# Minibinder substitutions against an HTH marR-type domain-containing protein

The target was an HTH marR-type domain-containing protein from Thermofilaceae.

Target sequence: MDEYTRELRSREDKGSRLQLDILRALVVFGGSLWLSEVPSAIERLYLGRLPALQLDTESVERAVSSLAAKGLVKAEERIRATEREGGERDRLIILADEKVRVSLTSDEVINEYYLSLSSELNTLRKS

Starting binder: MKIKEFVKRILKDQAKYNPEFREDFEEFLEESEGGSEESLEELLEEYIESEDVADQAKEFFRFLLKLIKEQ

This is the structural model for those sequences.
């Protein structure tokens, strides 16, 4: 079990919560995220149950830096395709430690996301 | 209410937030247009077995197939 992930789960400050939510979103969405899309990915993970997130870029960057310092993620500069000609510079955040997935196996936020998918599908089949 | 619309939405979320494997999800979405719900399972199985599909995208396709079959 990953020690830092366990530590994040026990802390109540906003910085630790953001780090944990970034890890949760990485697990749910296949192991990578654009830095610029972290707030919207977290909102999607919570299925609209969170208030609108007002996360500034510095807070997200600090959270990513803390996770990278612990070896849980890595960040790579890349050009992403956008509607703008030539794309935009962004940073791809990549889950670097597979133990994170194991540590979050019982995570209540991740489980609720998957349960909501199952519940929605079940409703569609019965209608 | 269509299972196909549900699957389409879930895969669009994956393509949006999973940039390394977006092309696999987008190709599936394009091929699934116009098909029936029954052909959706067959297409999922095709992508799971394809040598051209990334392993992590296959894992998500397996998750969806399992979810659909269990319902």
């Amino acid at each position: 079990m990953d020690e830092y992930t366990r530590e994040l789960r026990s802390r109540e400050d906003k910085g630790s919560r953001l780090q944990l939510d970034i890890l949760r979103a990485l697990v749910v969405f296949g192991g990578s995220l654009w830095l610029s899309e972290v707030p919207s990915a977290i909102e999607r993970l919570y299925l609209g149950r969170l208030p609108a997130l007002q996360l500034d870029t510095e807070s997200v960057e600090r959270a990513v830096s803390s996770l990278a310092a612990k070896g849980l993620v890595k960040a790579e500069e890349r050009i992403r395709a956008t509607e703008r000609e030539g794309g935009e510079r962004d940073r791809l955040i990549i889950l670097a430690d597979e133990k994170v997935r194991v540590s979050l196996t019982s995570d209540e936020v991740i489980n609720e996301y998957y349960l909501s998918l199952s519940s929605e599908l079940n409703t569609l089949r019965k209608s | 209410m269509k299972i196909k619309e549900f699957v389409k939405r879930i895969l669009k979320d994956q393509a949006k937030y999973n940039p390394e494997f977006r092309e696999d999800f987008e190709e599936f979405l394009e091929e699934s247009e116009g098909g029936s719900e029954e052909s959706l399972e067959e297409l999922l199985e095709e992508y799971i077995e394809s040598e051209d599909v990334a392993d992590q995208a296959k894992e998500f396709f397996r998750f969806l197939l399992k979810l659909i079959k269990e319902q």

All structures and effects described here were computed, and none was measured.

## Y17F

Binder Tyr17, in helix 1, lay against target Phe29, Leu33, Glu37, Ser40, Ala41 and Arg44. With Y17F, predicted binding was essentially unchanged, and the starting design remained the incumbent. Phenylalanine reached the same residues, suggesting that the hydroxyl contributed little.

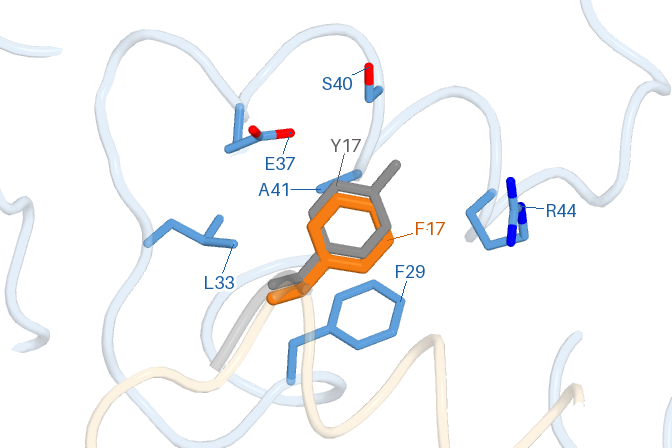
Y17F among target Phe29, Leu33, Glu37, Ser40, Ala41 and Arg44, with the old side chain gray, the new one orange and the target blue. The close-ups each come from a single predicted structure, whose polar contacts are dashed; the description keeps to bonds found in a majority of the models.

## K16R, Y17F and P19I

This mutant combined Y17F with substitutions at binder Lys16, salt-bridged to target Glu37, and Pro19, which rested on target Ser32, Trp34 and Leu92 from helix 2. Predicted affinity rose, and all three were carried forward. Arg16 kept the bridge and hydrogen-bonded to target Ser40, despite approaching the like-charged Arg44. Ile19 lay against target Leu33 and Trp34. Since Y17F alone was neutral, the gain probably came from the added hydrogen bond, the branched hydrophobic side chain, or both.

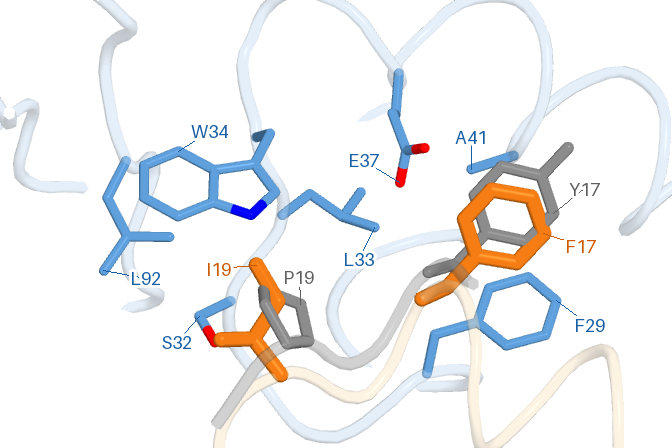
Y17F and P19I with target Phe29, Ser32, Leu33, Trp34, Glu37, Ala41 and Leu92.

## I3Y, D13S and E20R

Binder Ile3 contacted target Leu121, Asp13 formed a salt bridge with target Arg44, and Glu20 grazed target Gly30 and Ser32. Together the substitutions reduced predicted binding. Tyr3 reached target Leu121 and Arg125, but Ser13 and Arg20 made only marginal contact. Losing the bridge to Arg44 was a plausible cause, though it was not isolated.

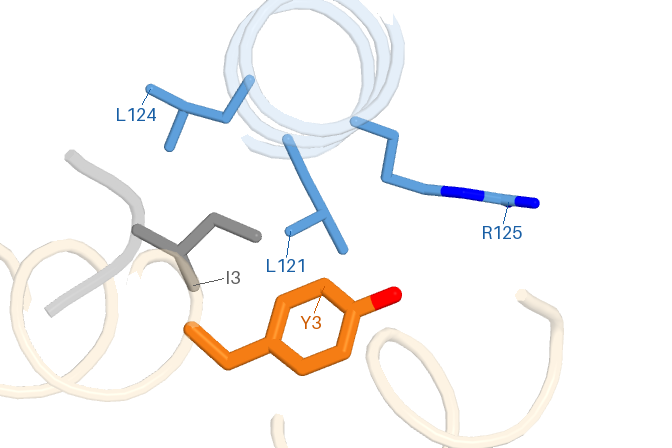
I3Y beside target Leu121, Leu124 and Arg125.

## F17D

Binder Phe17 occupied the site around target Phe29, Leu33 and Ala41. Predicted affinity fell sharply with aspartate there, and no reliable complex emerged. The substitution probably sacrificed the ring's packing while putting a negative charge near nonpolar surface and target Glu37.

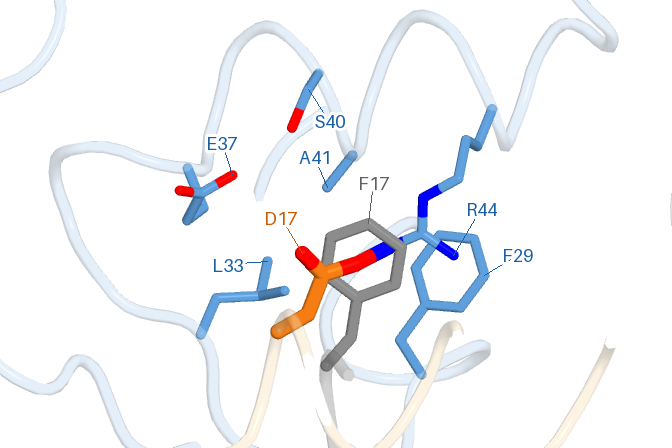
F17D with target Phe29, Leu33, Glu37, Ser40, Ala41 and Arg44.

## I3N, R16H and F17M

These substitutions replaced binder Ile3, against target Leu121; Arg16, bonded to target Glu37 and Ser40; and Phe17, in the Phe29 site. Predicted binding was greatly reduced, and the binder could not be placed with confidence. A hydrophobic contact, a positive charge and an aromatic ring had been removed together, so any could have been responsible.

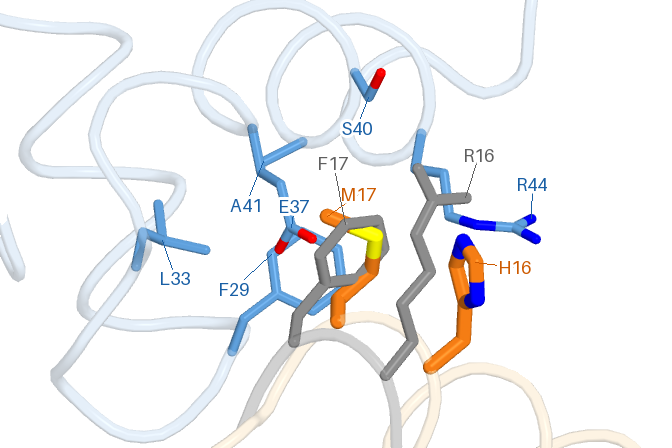
F17M and R16H near target Phe29, Leu33, Glu37, Ser40, Ala41 and Arg44.

## R9F

Binder Arg9, in helix 1, formed a salt bridge with target Glu120. R9F left predicted affinity about level and was not retained. Phe9 lay against target Arg44 instead, and binder Ile3 gained contact with target Leu124 and Arg125. The added packing may have offset the lost bridge.

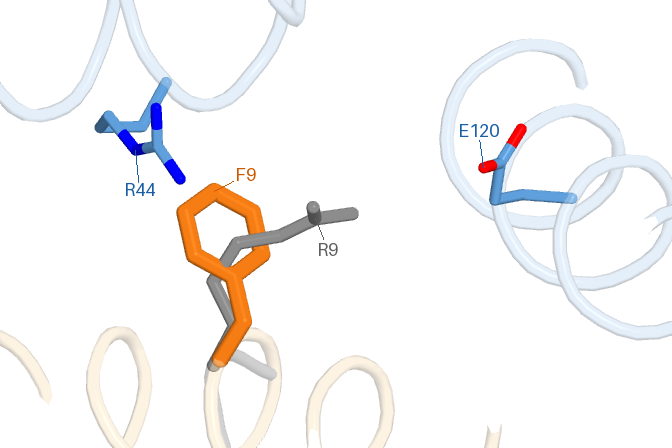
R9F with target Arg44 and Glu120.

## R16H, F17L and L67I

Binder Arg16 engaged target Glu37 and Ser40, Phe17 filled the Phe29 site, and Leu67, in helix 4, contacted target Leu117 and Ser118. Predicted affinity fell for the triple mutant. His16 only brushed Glu37, Leu17 no longer reached target Leu33, Glu37 or Ser40, and Ile67 met target Ser118 and Leu121. Thinner contact at binder positions 16 and 17 was a likely contributor.

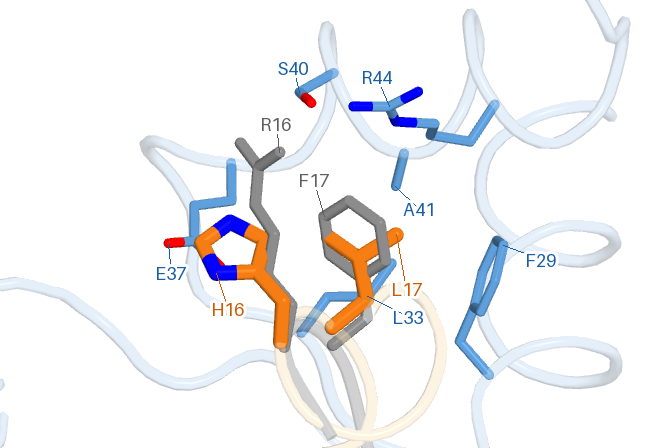
F17L and R16H beside target Phe29, Leu33, Glu37, Ser40, Ala41 and Arg44.

## L67A

Besides touching target Leu117 and Ser118, binder Leu67 made a backbone hydrogen bond to target Arg125. Shortening it to alanine improved predicted binding, and this mutant became the incumbent. The binder shifted, placing Ala67 against target Leu121 and Arg125. Binder Ile19 reached target Leu92 and the Asp52 backbone bonded to target Arg101, although binder Arg16 lost its salt bridge. The smaller side chain may have let helix 4 seat more favorably.

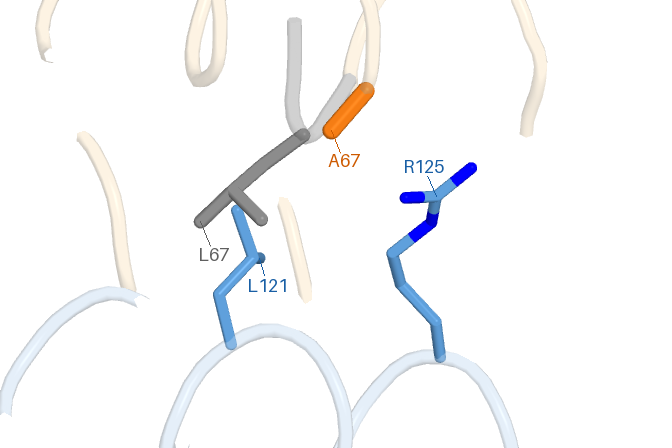
L67A near target Leu121 and Arg125, with the old binder superposed on the new pose.

## R22E

Binder Arg22, in helix 2, made only glancing contact with target Glu37. Reversing its charge lowered predicted affinity. Glu22 had no persistent partner, and binder Gln56 lost a hydrogen bond to the target Leu104 backbone, although binder Arg16 regained its bridge to Glu37. Repulsion between the glutamates may have contributed.

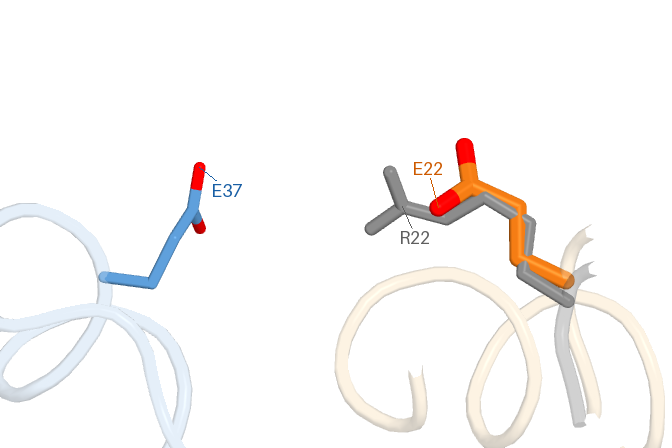
R22E beside target Glu37.

## Q14L

Binder Gln14, in helix 1, hydrogen-bonded to the backbone of target Val28. Q14L caused a large fall in predicted affinity and left the binding mode uncertain. A leucine side chain cannot form that bond, which suggested that this polar contact helped to position the helix.

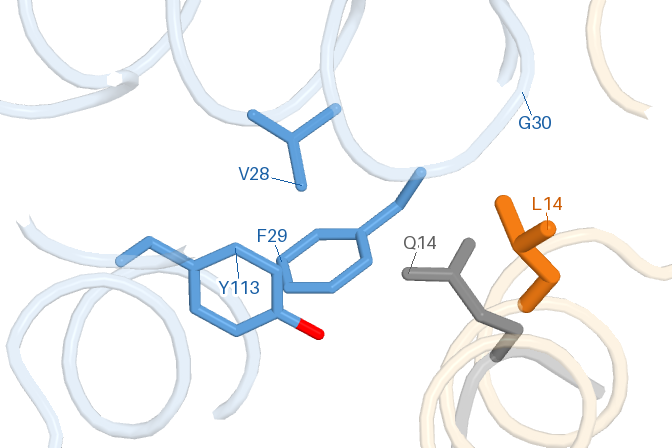
Q14L with target Val28, Phe29, Gly30 and Tyr113.

## D13N, F17S and A67K

Binder Asp13 paired with target Arg44, Phe17 sat in the Phe29 site, and Ala67 lay against target Leu121 and Arg125. Predicted binding was severely reduced, with no dependable pose. Loss of the ring might have sufficed, as F17D suggested, but neutralizing Asp13 or placing lysine near Arg125 could also have contributed.

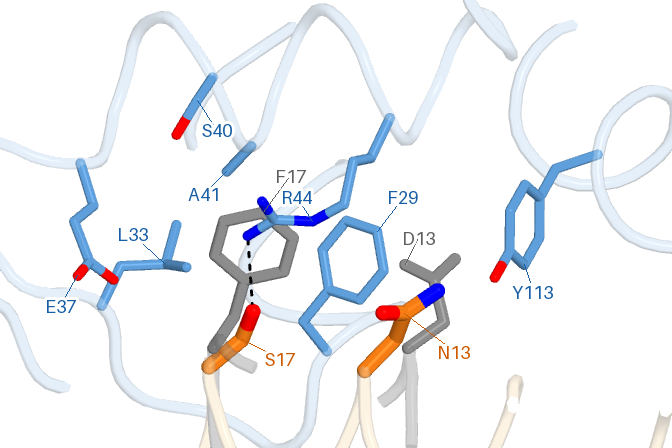
F17S and D13N among target Phe29, Leu33, Glu37, Ser40, Ala41, Arg44 and Tyr113.

## F63G

Binder Phe63, in helix 4, covered target Ser118, Leu121 and Asn122. With glycine in its place, predicted affinity dropped steeply. Gly63 made no lasting contact, and the binder moved, losing its hydrogen bonds to target Arg101 and Leu104. The ring probably anchored helix 4, and glycine may also have destabilized that helix.

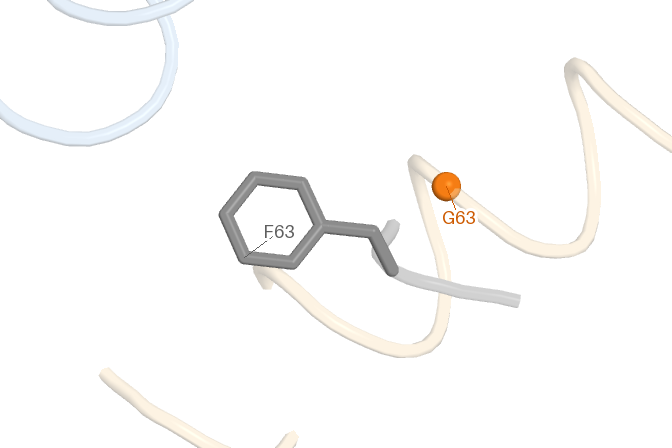
F63G with the old binder superposed on the new pose and no target residue near enough to draw.

## D52N

Binder Asp52, in a loop, hydrogen-bonded through its backbone to target Arg101. Predicted affinity rose with D52N, which joined the incumbent. Asn52 preserved that bond and added contact with target Gly30. A neutral amide may have been easier to bury there than a carboxylate.

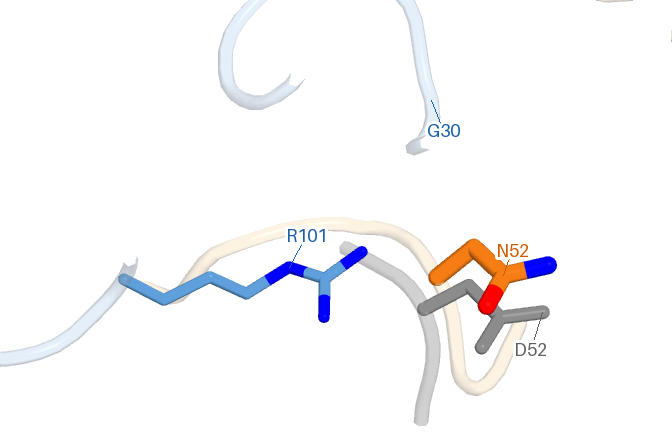
D52N beside target Gly30 and Arg101.

## F17L, A57Y and F60H

Binder Phe17 occupied the Phe29 site, while in helix 4 Ala57 touched target Tyr114 and Phe60 contacted target Tyr114 and Leu117. The combination markedly reduced predicted binding. Tyr57 made new hydrogen bonds to target Arg101 and the backbone around Gly30. However, Leu17 lost target Ser40 and Arg44, His60 lost Leu117, and binder Gln14 no longer bonded to target Val28. The new contacts apparently did not compensate.

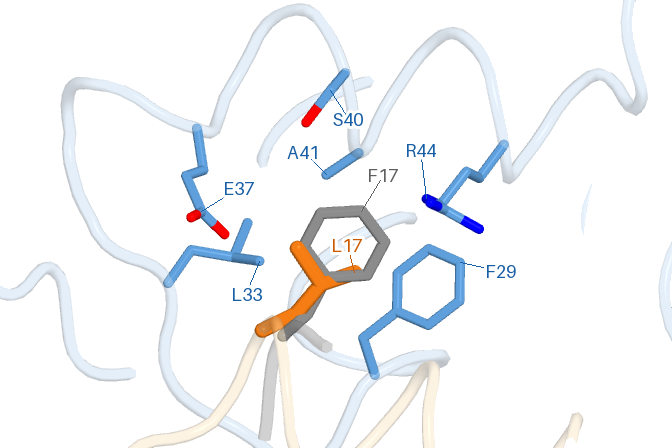
F17L with target Phe29, Leu33, Glu37, Ser40, Ala41 and Arg44.

## R9Y, F60E and E70K

Binder Arg9 and Glu70 formed salt bridges with target Glu120 and Arg125, respectively, and Phe60 lay on target Tyr114 and Leu117. Predicted affinity fell heavily, and no trustworthy arrangement was found. Because position 9 had earlier tolerated a ring, the likelier causes were a charge on the Leu117 patch and a lysine facing Arg125.

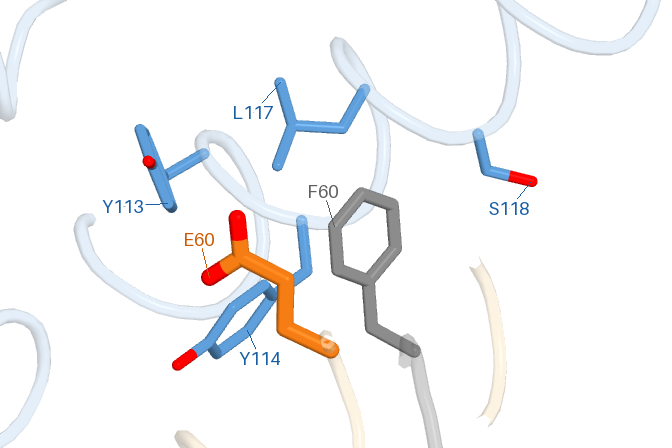
F60E near target Tyr113, Tyr114, Leu117 and Ser118.

## A54L

Binder Ala54, a loop residue, lightly touched target Val27 and Arg101. Predicted binding was much reduced by A54L. Leu54 held no stable contact, and binder Ile3, Arg9 and Ile19 lost target Leu121, Glu120 and Leu92, respectively. Leucine may have been too bulky, although the contacts did not establish this.

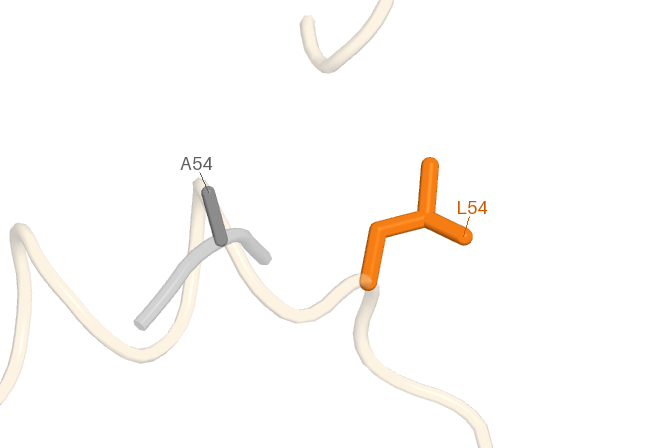
A54L with the old binder overlaid on the new pose and no target residue within drawing range.

## I19P

This mutant restored the starting proline in place of binder Ile19, which contacted target Trp34 and Leu92. A large drop in predicted affinity followed. Pro19 touched only Trp34, and the binder shifted, losing contacts with target Gly30, Tyr114 and Glu120. In this background, isoleucine's longer reach apparently helped to hold the pose.

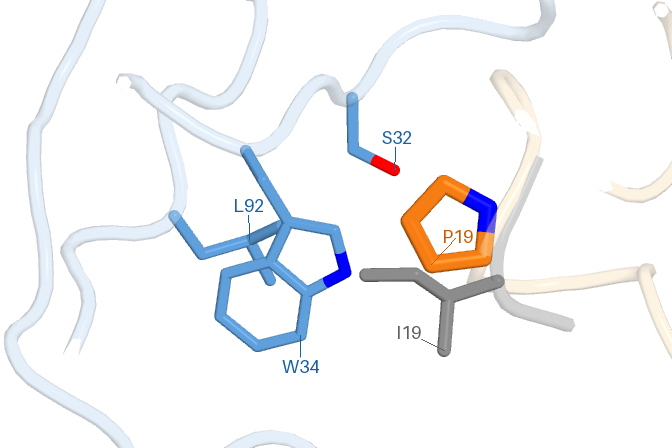
I19P with target Ser32, Trp34 and Leu92.

## Final design and target preferences

The best design carried K16R, Y17F, P19I, L67A and D52N. Its interface was confidently modelled, and its predicted binding was greatly improved over the start.

Final binder: MKIKEFVKRILKDQARFNIEFREDFEEFLEESEGGSEESLEELLEEYIESENVADQAKEFFRFLLKAIKEQ

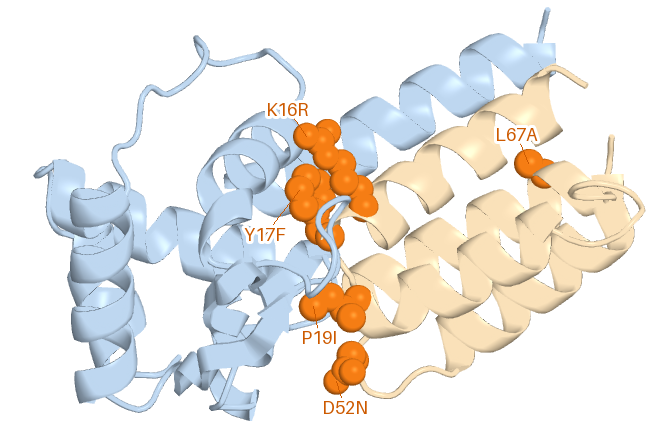
The final complex, with the target pale blue, the binder pale orange and the side chains differing from the start as orange spheres.

The predictions favored hydrophobic anchors in two regions. In the first, an aromatic ring at binder position 17 filled the site around target Phe29, and Ile19 reached target Trp34 and Leu92. In the second, binder Phe63 and a small Ala67 met the target helix bearing Leu121. Binder Ile3, Phe6, Ile10 and Phe60 also lined that helix, but none was changed alone.

Among polar contacts, the predictions favored binder Gln14 for the target Val28 backbone, Arg22 opposite target Glu37, and a neutral Asn52 beside target Gly30. Salt bridges from binder Asp13 to target Arg44 and from binder Glu70 to target Arg125 were supported only by combined substitutions, while the bridge from binder Arg9 appeared replaceable.

The predictions argued against an acidic side chain at binder position 17 or 22, leucine at 14 or 54, glycine at 63 and, in the final background, proline at 19.